The target is the flagellar assembly factor FliW from Pirellulaceae.

Target sequence: MRINTSRFGTLDLAENELFNFPQGLIGLESLKVWCLVPDPTSPAVAWLQSVSRATQAVAVISPRAFVEDYRACVSSRDLGTLQIRPQDRTYIVTTVAGHVGRLTTNLQAPIVINLDRQLGCQVVATDDQPLRFALHIAFEHRAAA

Starting minibinder sequence: VTEADLIKPDSDGWLLVQYRNSAGLDVIAWVKPVRIERLDDGTLIIYAEPLTNDPDAPEIVRIRVRPR

Co-folded model of the target and the binder:
């Protein structure tokens, strides 16, 4: 499958590189299908690129790479939508916002992705978490989701 | 031994946990308890095997469950 993107040019995507978000992302609920694209300059950063909207990508990081004790209470109802089987590979990422020198990650609304079911959801933690946790990484970030 | 945080138990005796795999990624996985130690204060130390096909999964995770 080939898609055009404003950030990455033309991408050739295999079927197993597509993730269905039945509820979209917060603020982008109509965008249901996303792919993950590594950031070309920062190994800590990936992008959720909308398959249907060339201009829409959201930077994500693995929160435990930056917050050693990150533990968000996520309801089992929300995780149930991912249909996690015992063998499944399931990852937590958080969105990155802001500009170089002032990057933050949203620890309150993590994104959970089941790679083997190709399902994702953005969930709101049931406990209090920082909405804008400061990150100290060097990469160019031009689009906030 | 990798430290893991309990998300929820299952009725089949498995635990859904969050931990950092050997590639540094934050993951959620079902794990099967293999050993339980009880501390004097009632804290449980659970050693468990991840069931996931993640090649970077540890062989054993450790979960601390404090008494309520």
């Amino acid at each position: 499958m080939r898609i055009n993107t404003s950030r990455f040019g033309t991408l050739d995507l295999a079927e197993n590189e597509l993730f269905n978000f039945p509820q979209g992302l917060i603020g982008l609920e109509s965008l249901k299908v996303w792919c993950l694209v590594p950031d070309p300059t920062s190994p800590a950063v990936a992008w959720l690129q909308s398959v249907s909207r060339a201009t829409q990508a959201v930077a994500v990081i693995s929160p435990r790479a930056f917050v050693e004790d990150y533990r968000a209470c996520v309801s089992s109802r929300d995780l149930g939508t991912l249909q996690i089987r015992p063998q499944d590979r399931t990852y937590i990422v958080t969105t990155v916002a802001g500009h170089v020198g002032r990057l933050t990650t949203n620890l309150q609304a993590p994104i959970v992705i089941n790679l083997d079911r190709q399902l994702g959801c953005q969930v709101v933690a049931t406990d209090d978490q920082p909405l804008r946790f400061a990150l100290h990484i060097a990469f160019e970030h031009r689009a906030a989701a | 031994v990798t430290e893991a945080d309990l998300i929820k138990p299952d009725s089949d005796g498995w635990l859904l946990v969050q931990y950092r795999n050997s590639a540094g990624l934050d993951v959620i996985a079902w794990v099967k308890p293999v050993r339980i130690e009880r501390l004097d204060d009632g804290t449980l130390i659970i050693y468990a095997e991840p069931l996931t096909n993640d090649p970077d999964a540890p062989e054993i995770v450790r979960i601390r469950v404090r008494p309520r």

All structures and binding changes described here are computational predictions, not experimental observations.

The first round makes the substitution N21H in the binder's second strand, and the modelled interaction gets weaker. N21 only grazes the target's Y91, and with histidine there the binder cannot be placed reliably. So slight a contact does little to explain the loss, and the starting design remains the baseline.

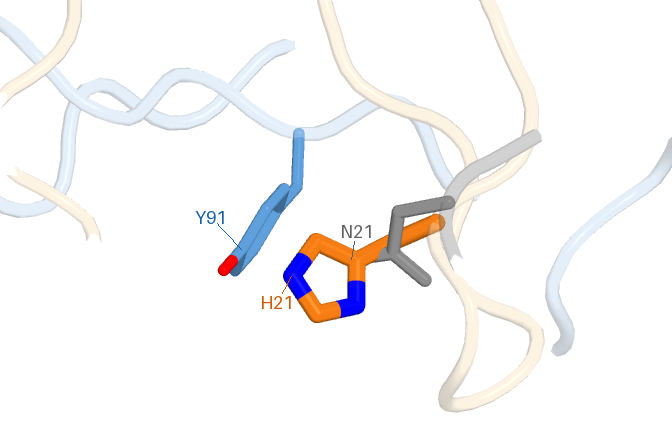
N21H beside the target's Y91, with the old side chain in gray, the new one in orange and the target in blue. Each close-up shows one of several predicted models, with close polar atoms joined by dashes; the text counts only contacts that most of the models share.

Round two tries Q18E on the same strand, and predicted affinity falls. The binder's Q18 rests against the target's R64 and I92. Glutamate has nearly the same shape and a charge that could complement arginine, but this variant has no dependable binding geometry, leaving the result unexplained.

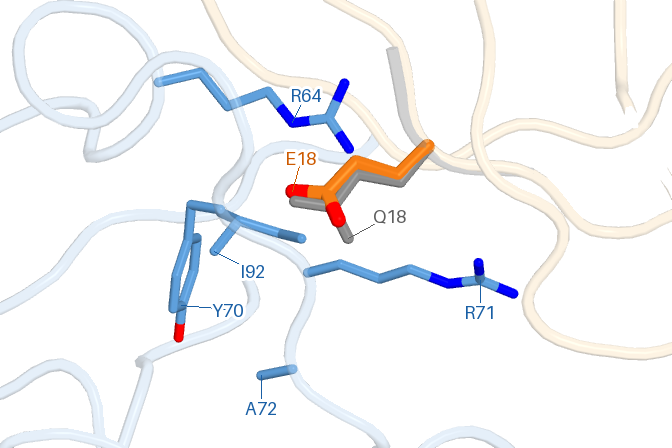
Q18E overlaid on the baseline pose, near the target's R64, A72 and I92.

Next, K8R and W30R together are predicted to destabilize the complex. In the baseline, K8 on the first strand touches the target's S76, while W30 on the third lies against the target's I84 and P86 and hydrogen-bonds to the I84 backbone. The new contacts are uncertain. Arginine may be a poor replacement for a broad ring on this nonpolar patch, though either substitution could be responsible.

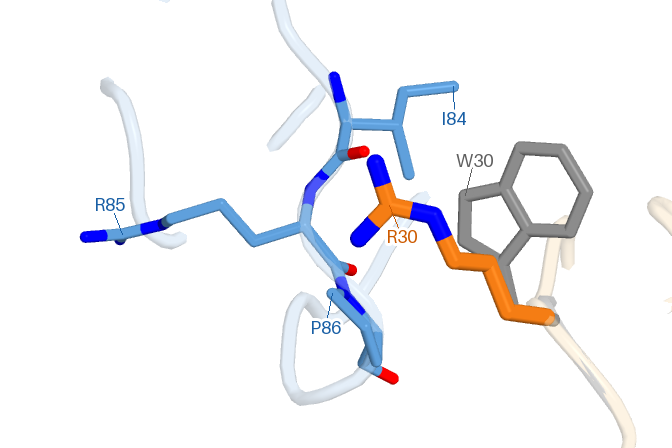
W30R overlaid on the baseline pose, with the target's I84, R85 and P86.

Round four pairs Y19A with N21F, giving a poorer predicted binder. These second-strand residues barely reach the target, Y19 at R64 and N21 at Y91. The variant removes one aromatic ring and adds another, but its placement is too uncertain to show which matters.

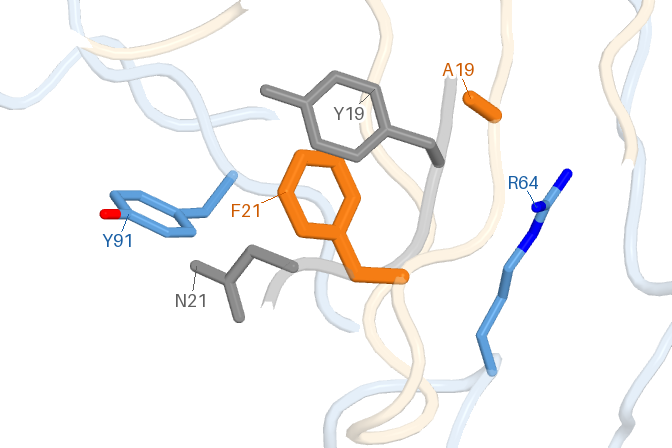
Y19A and N21F overlaid on the baseline pose, near the target's R64 and Y91.

The combination of L16I and N53D in round five is computed to be unfavorable. L16, on the second strand, brushes the target's L79. The loop residue N53 lies against the target's Q87, and their backbones share a hydrogen bond. Aspartate could in principle keep that bond, but no trustworthy model of the complex shows whether it does.

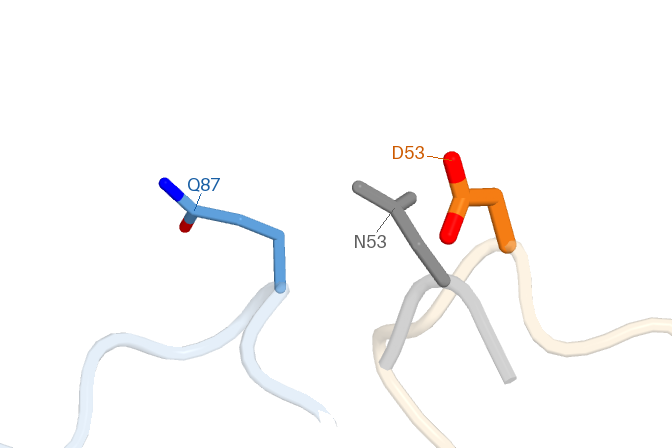
N53D overlaid on the baseline pose, beside the target's Q87.

With D26S in round six, predicted affinity drops. D26, on the third strand, nestles against the target's P63, R64 and I92, with hydrogen bonds involving backbone to S62 and I92. Serine's contacts cannot be assigned, but it plausibly fills this site less well, and it gives up a negative charge beside arginine.

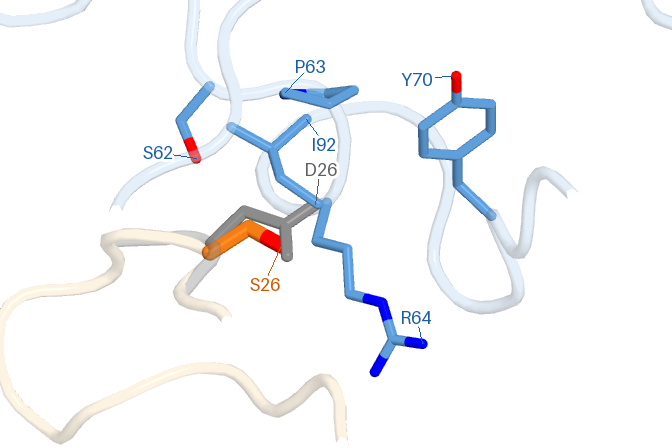
D26S overlaid on the baseline pose, among the target's S62, P63, R64 and I92.

Round seven tests L16I alone, and the modelled interaction weakens. Leucine's light touch on the target's L79 gives way to an uncertain binding arrangement. Moving the side chain's branch point closer to the backbone may disturb local packing. L16I is thus unfavorable without N53D, whose own effect remains unknown.

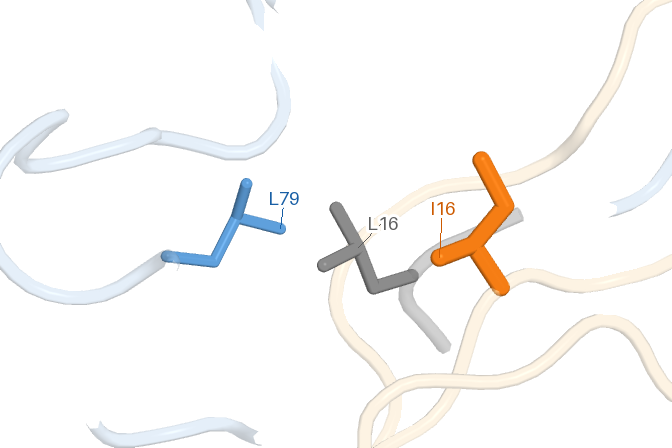
L16I beside the target's L79.

Round eight combines V27A and I63V, which are predicted to stabilize the complex. On the third strand, alanine keeps valine's contact with the target's Y91, while position 63 on the fifth strand has no lasting target contact before or after. Elsewhere, the binder's loop residue D54 now meets Y91 and hydrogen-bonds to it. A smaller residue at 27 may make room for this, although neither substitution is tested alone. Both enter the baseline.

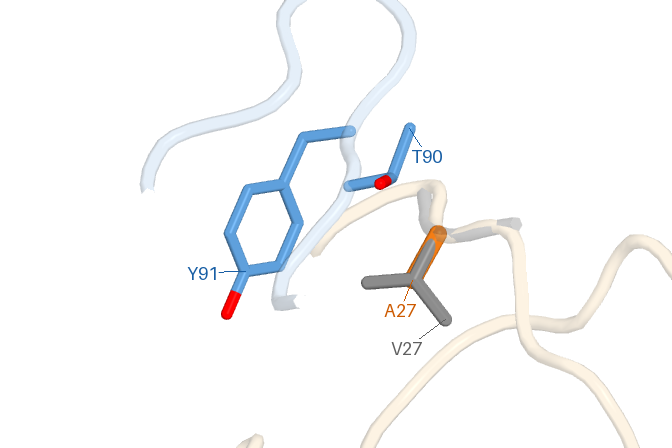
V27A with the target's T90 and Y91.

In round nine, I46V on the fourth strand makes predicted affinity rise. Neither isoleucine nor valine holds a steady contact with the target, so the interface offers no explanation; a small adjustment within the binder's fold is one possibility. The substitution is carried forward.

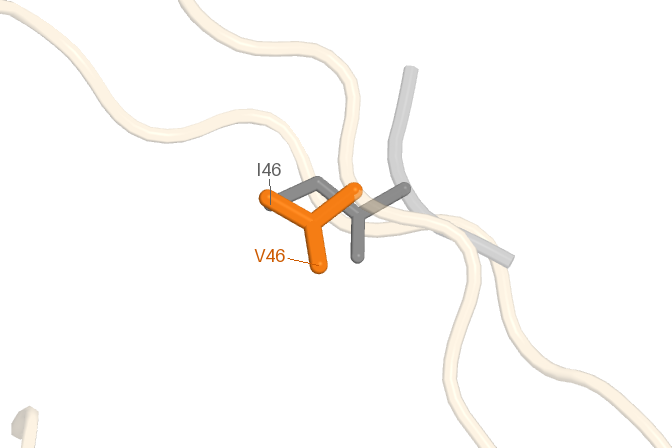
I46V, with no target residue close enough to be drawn.

Round ten introduces D26E, and the modelled interaction gets much weaker. In this baseline, D26 has a salt bridge to the target's R64 on top of its earlier contacts. Glutamate preserves the charge but adds a carbon, and the binder no longer settles into a clear position. Together with D26S, this suggests that the site depends on aspartate's particular fit, and that charge alone is not enough.

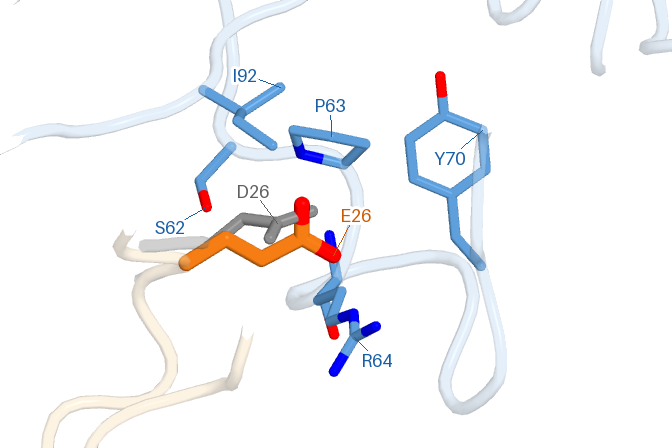
D26E overlaid on the baseline pose, among the target's S62, P63, R64 and I92.

K8H and Y19F, in round eleven, leave predicted affinity about the same. Histidine sits against the target's S76 as lysine does, and phenylalanine keeps tyrosine's marginal contact with the target's R64. Neither the lysine's charge nor the tyrosine's hydroxyl appears essential, but the pair is not adopted.

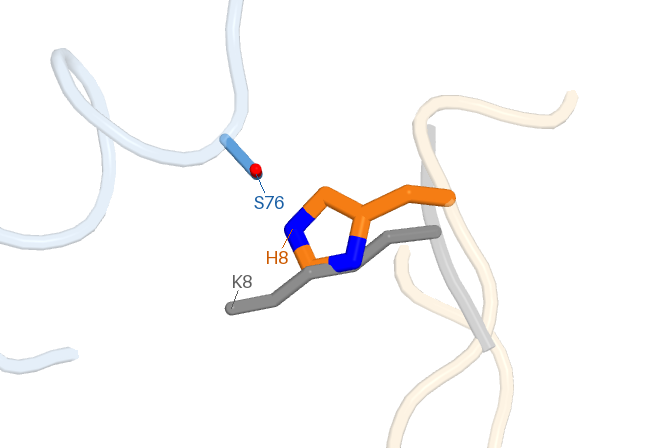
K8H beside the target's S76.

Round twelve brings A27H and I28Y, producing a far poorer predicted binder. In the baseline, A27 touches the target's Y91, while I28 fits among the target's L79, T90 and I92 and pairs its backbone with T90. The variant cannot be positioned with confidence. Two larger side chains may crowd the place where binder and target strands join.

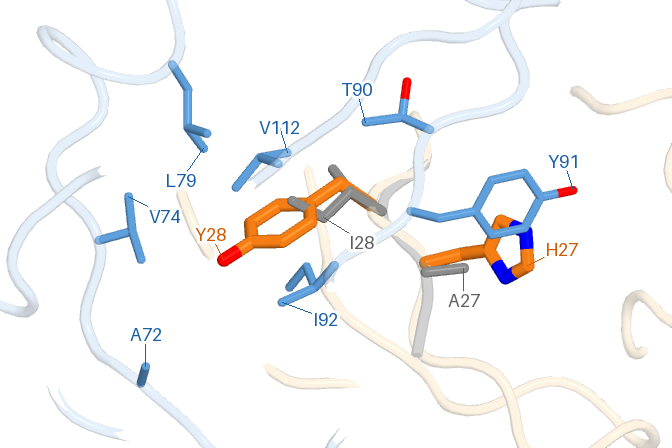
A27H and I28Y overlaid on the baseline pose, with target residues including L79, T90, Y91 and I92.

Near the binder's N-terminus, round thirteen's E3L and L6F are computed to be strongly unfavorable. E3 sits in a loop with no persistent target contact, and L6 on the first strand has a backbone hydrogen bond to the target's R71. Those contacts do not account for so large a loss, and the variant's own are unresolved.

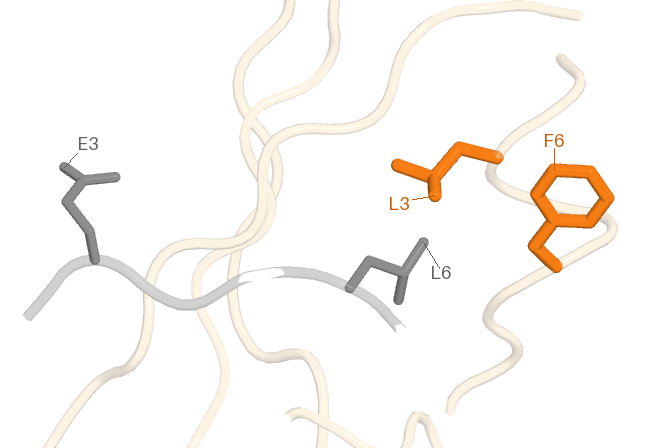
E3L and L6F overlaid on the baseline pose, with no target residue close enough to be drawn.

After Y19E and G24S in round fourteen, predicted affinity falls sharply. Y19 skims the target's R64, and G24 on the third strand lightly touches the target's S62, R64 and A65. No reliable arrangement emerges for the variant. Glycine may allow a close approach or backbone shape that serine cannot, or losing the ring at 19 may unsettle the binder's fold.

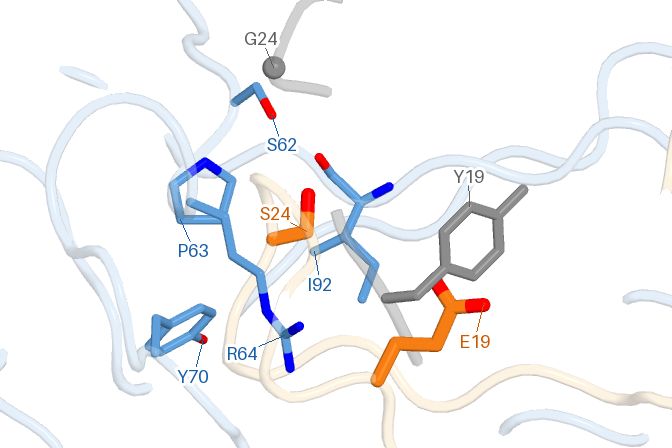
Y19E and G24S overlaid on the baseline pose, near the target's S62, P63 and R64.

Round fifteen, K8M with A27Y, is predicted to destabilize the complex severely. The baseline contacts, K8 with the target's S76 and A27 with its Y91, have no dependable counterparts in the variant. Crowding at 27 would fit the earlier results with alanine and histidine, though each of these substitutions comes with a second one.

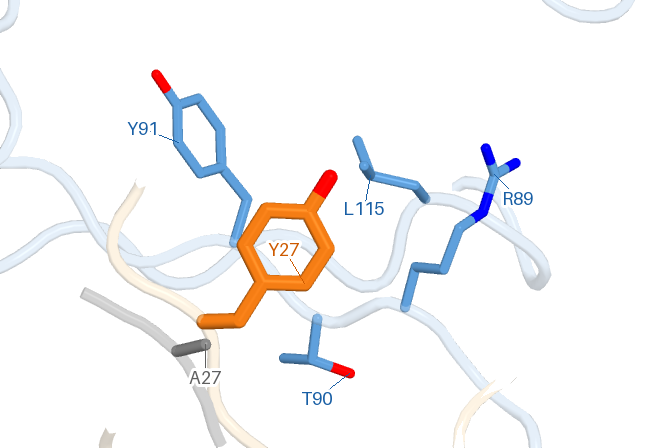
A27Y with the target's R89, T90, Y91 and L115.

D26N and D54L follow in round sixteen, and the modelled interaction becomes far weaker. Asparagine cannot reproduce D26's salt bridge with the target's R64, and leucine lacks the polar side chain of D54, which hydrogen-bonds to the target's Y91. Either loss could matter, but the variant's binding mode is unclear and the two cannot be separated.

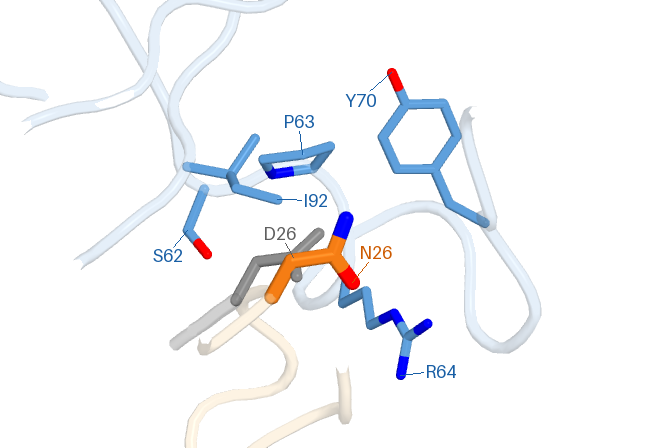
D26N overlaid on the baseline pose, among the target's S62, P63, R64 and I92.

Round seventeen combines W14N and Q18E on the second strand, and predicted affinity rises. N14 gives up tryptophan's contact with the target's P86. E18 stays against the target's R64 and I92, adding a salt bridge to R64 and a hydrogen bond to the target's A72 backbone. The binder's N53 also gains contact with the target's R89. The new polar bonds plausibly help, yet Q18E alone is unfavorable in round two, so any benefit seems to depend on W14N or the substitutions adopted since. Both changes are kept.

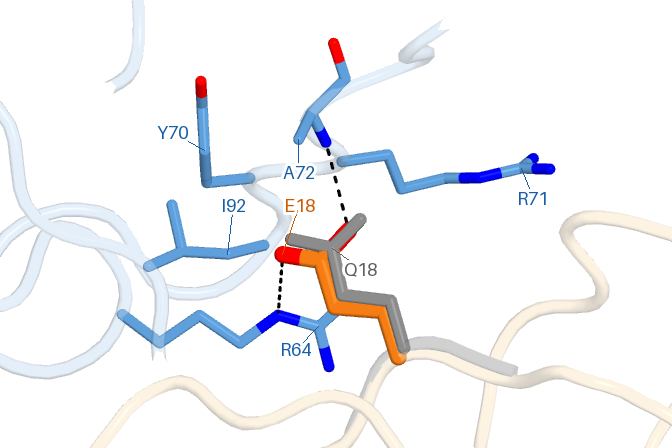
Q18E with the target's R64, Y70, R71, A72 and I92.

The best design carries W14N, Q18E, V27A, I46V and I63V. It is a far better predicted binder than the starting sequence, with a confidently modelled interface.

Final sequence: VTEADLIKPDSDGNLLVEYRNSAGLDAIAWVKPVRIERLDDGTLIVYAEPLTNDPDAPEIVRVRVRPR

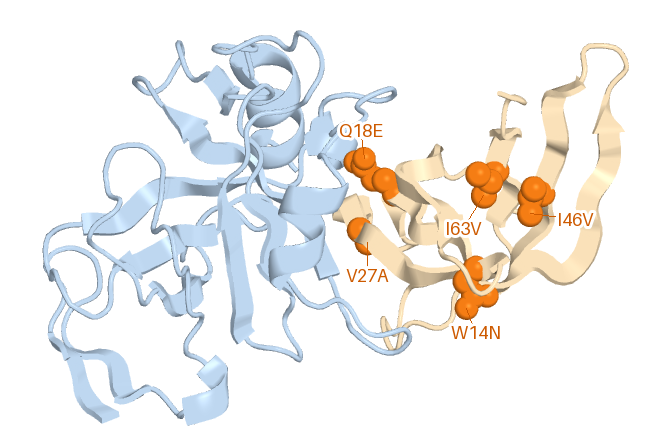
The whole final complex, with the target in pale blue, the binder in pale orange and side chains that differ from the start as orange spheres.

Against FliW, the predictions favor a binder strand that pairs with the target's T90 to I92 through the backbones of binder positions 26 and 28. Along it, they favor aspartate at 26, a small residue such as alanine at 27, and the nonpolar isoleucine at 28. Acidic side chains at binder positions 5, 18 and 26 form salt bridges with the target's R64, although glutamate at 18 is favored only alongside other changes. The binder's W30 covers the target's I84 and P86, while its loop from L51 to D54 follows the target's P86 to R89 and offers Y91 a hydrogen-bonding partner.

The predictions argue against resizing or neutralizing the binder's D26, and against L16I and N21H. More tentatively, since the evidence comes from paired substitutions, they discourage bulky rings at 27 and 28 and replacing G24, W30 or D54. Away from the interface they favor valine over isoleucine at 46, so positions with no steady target contact deserve attention too.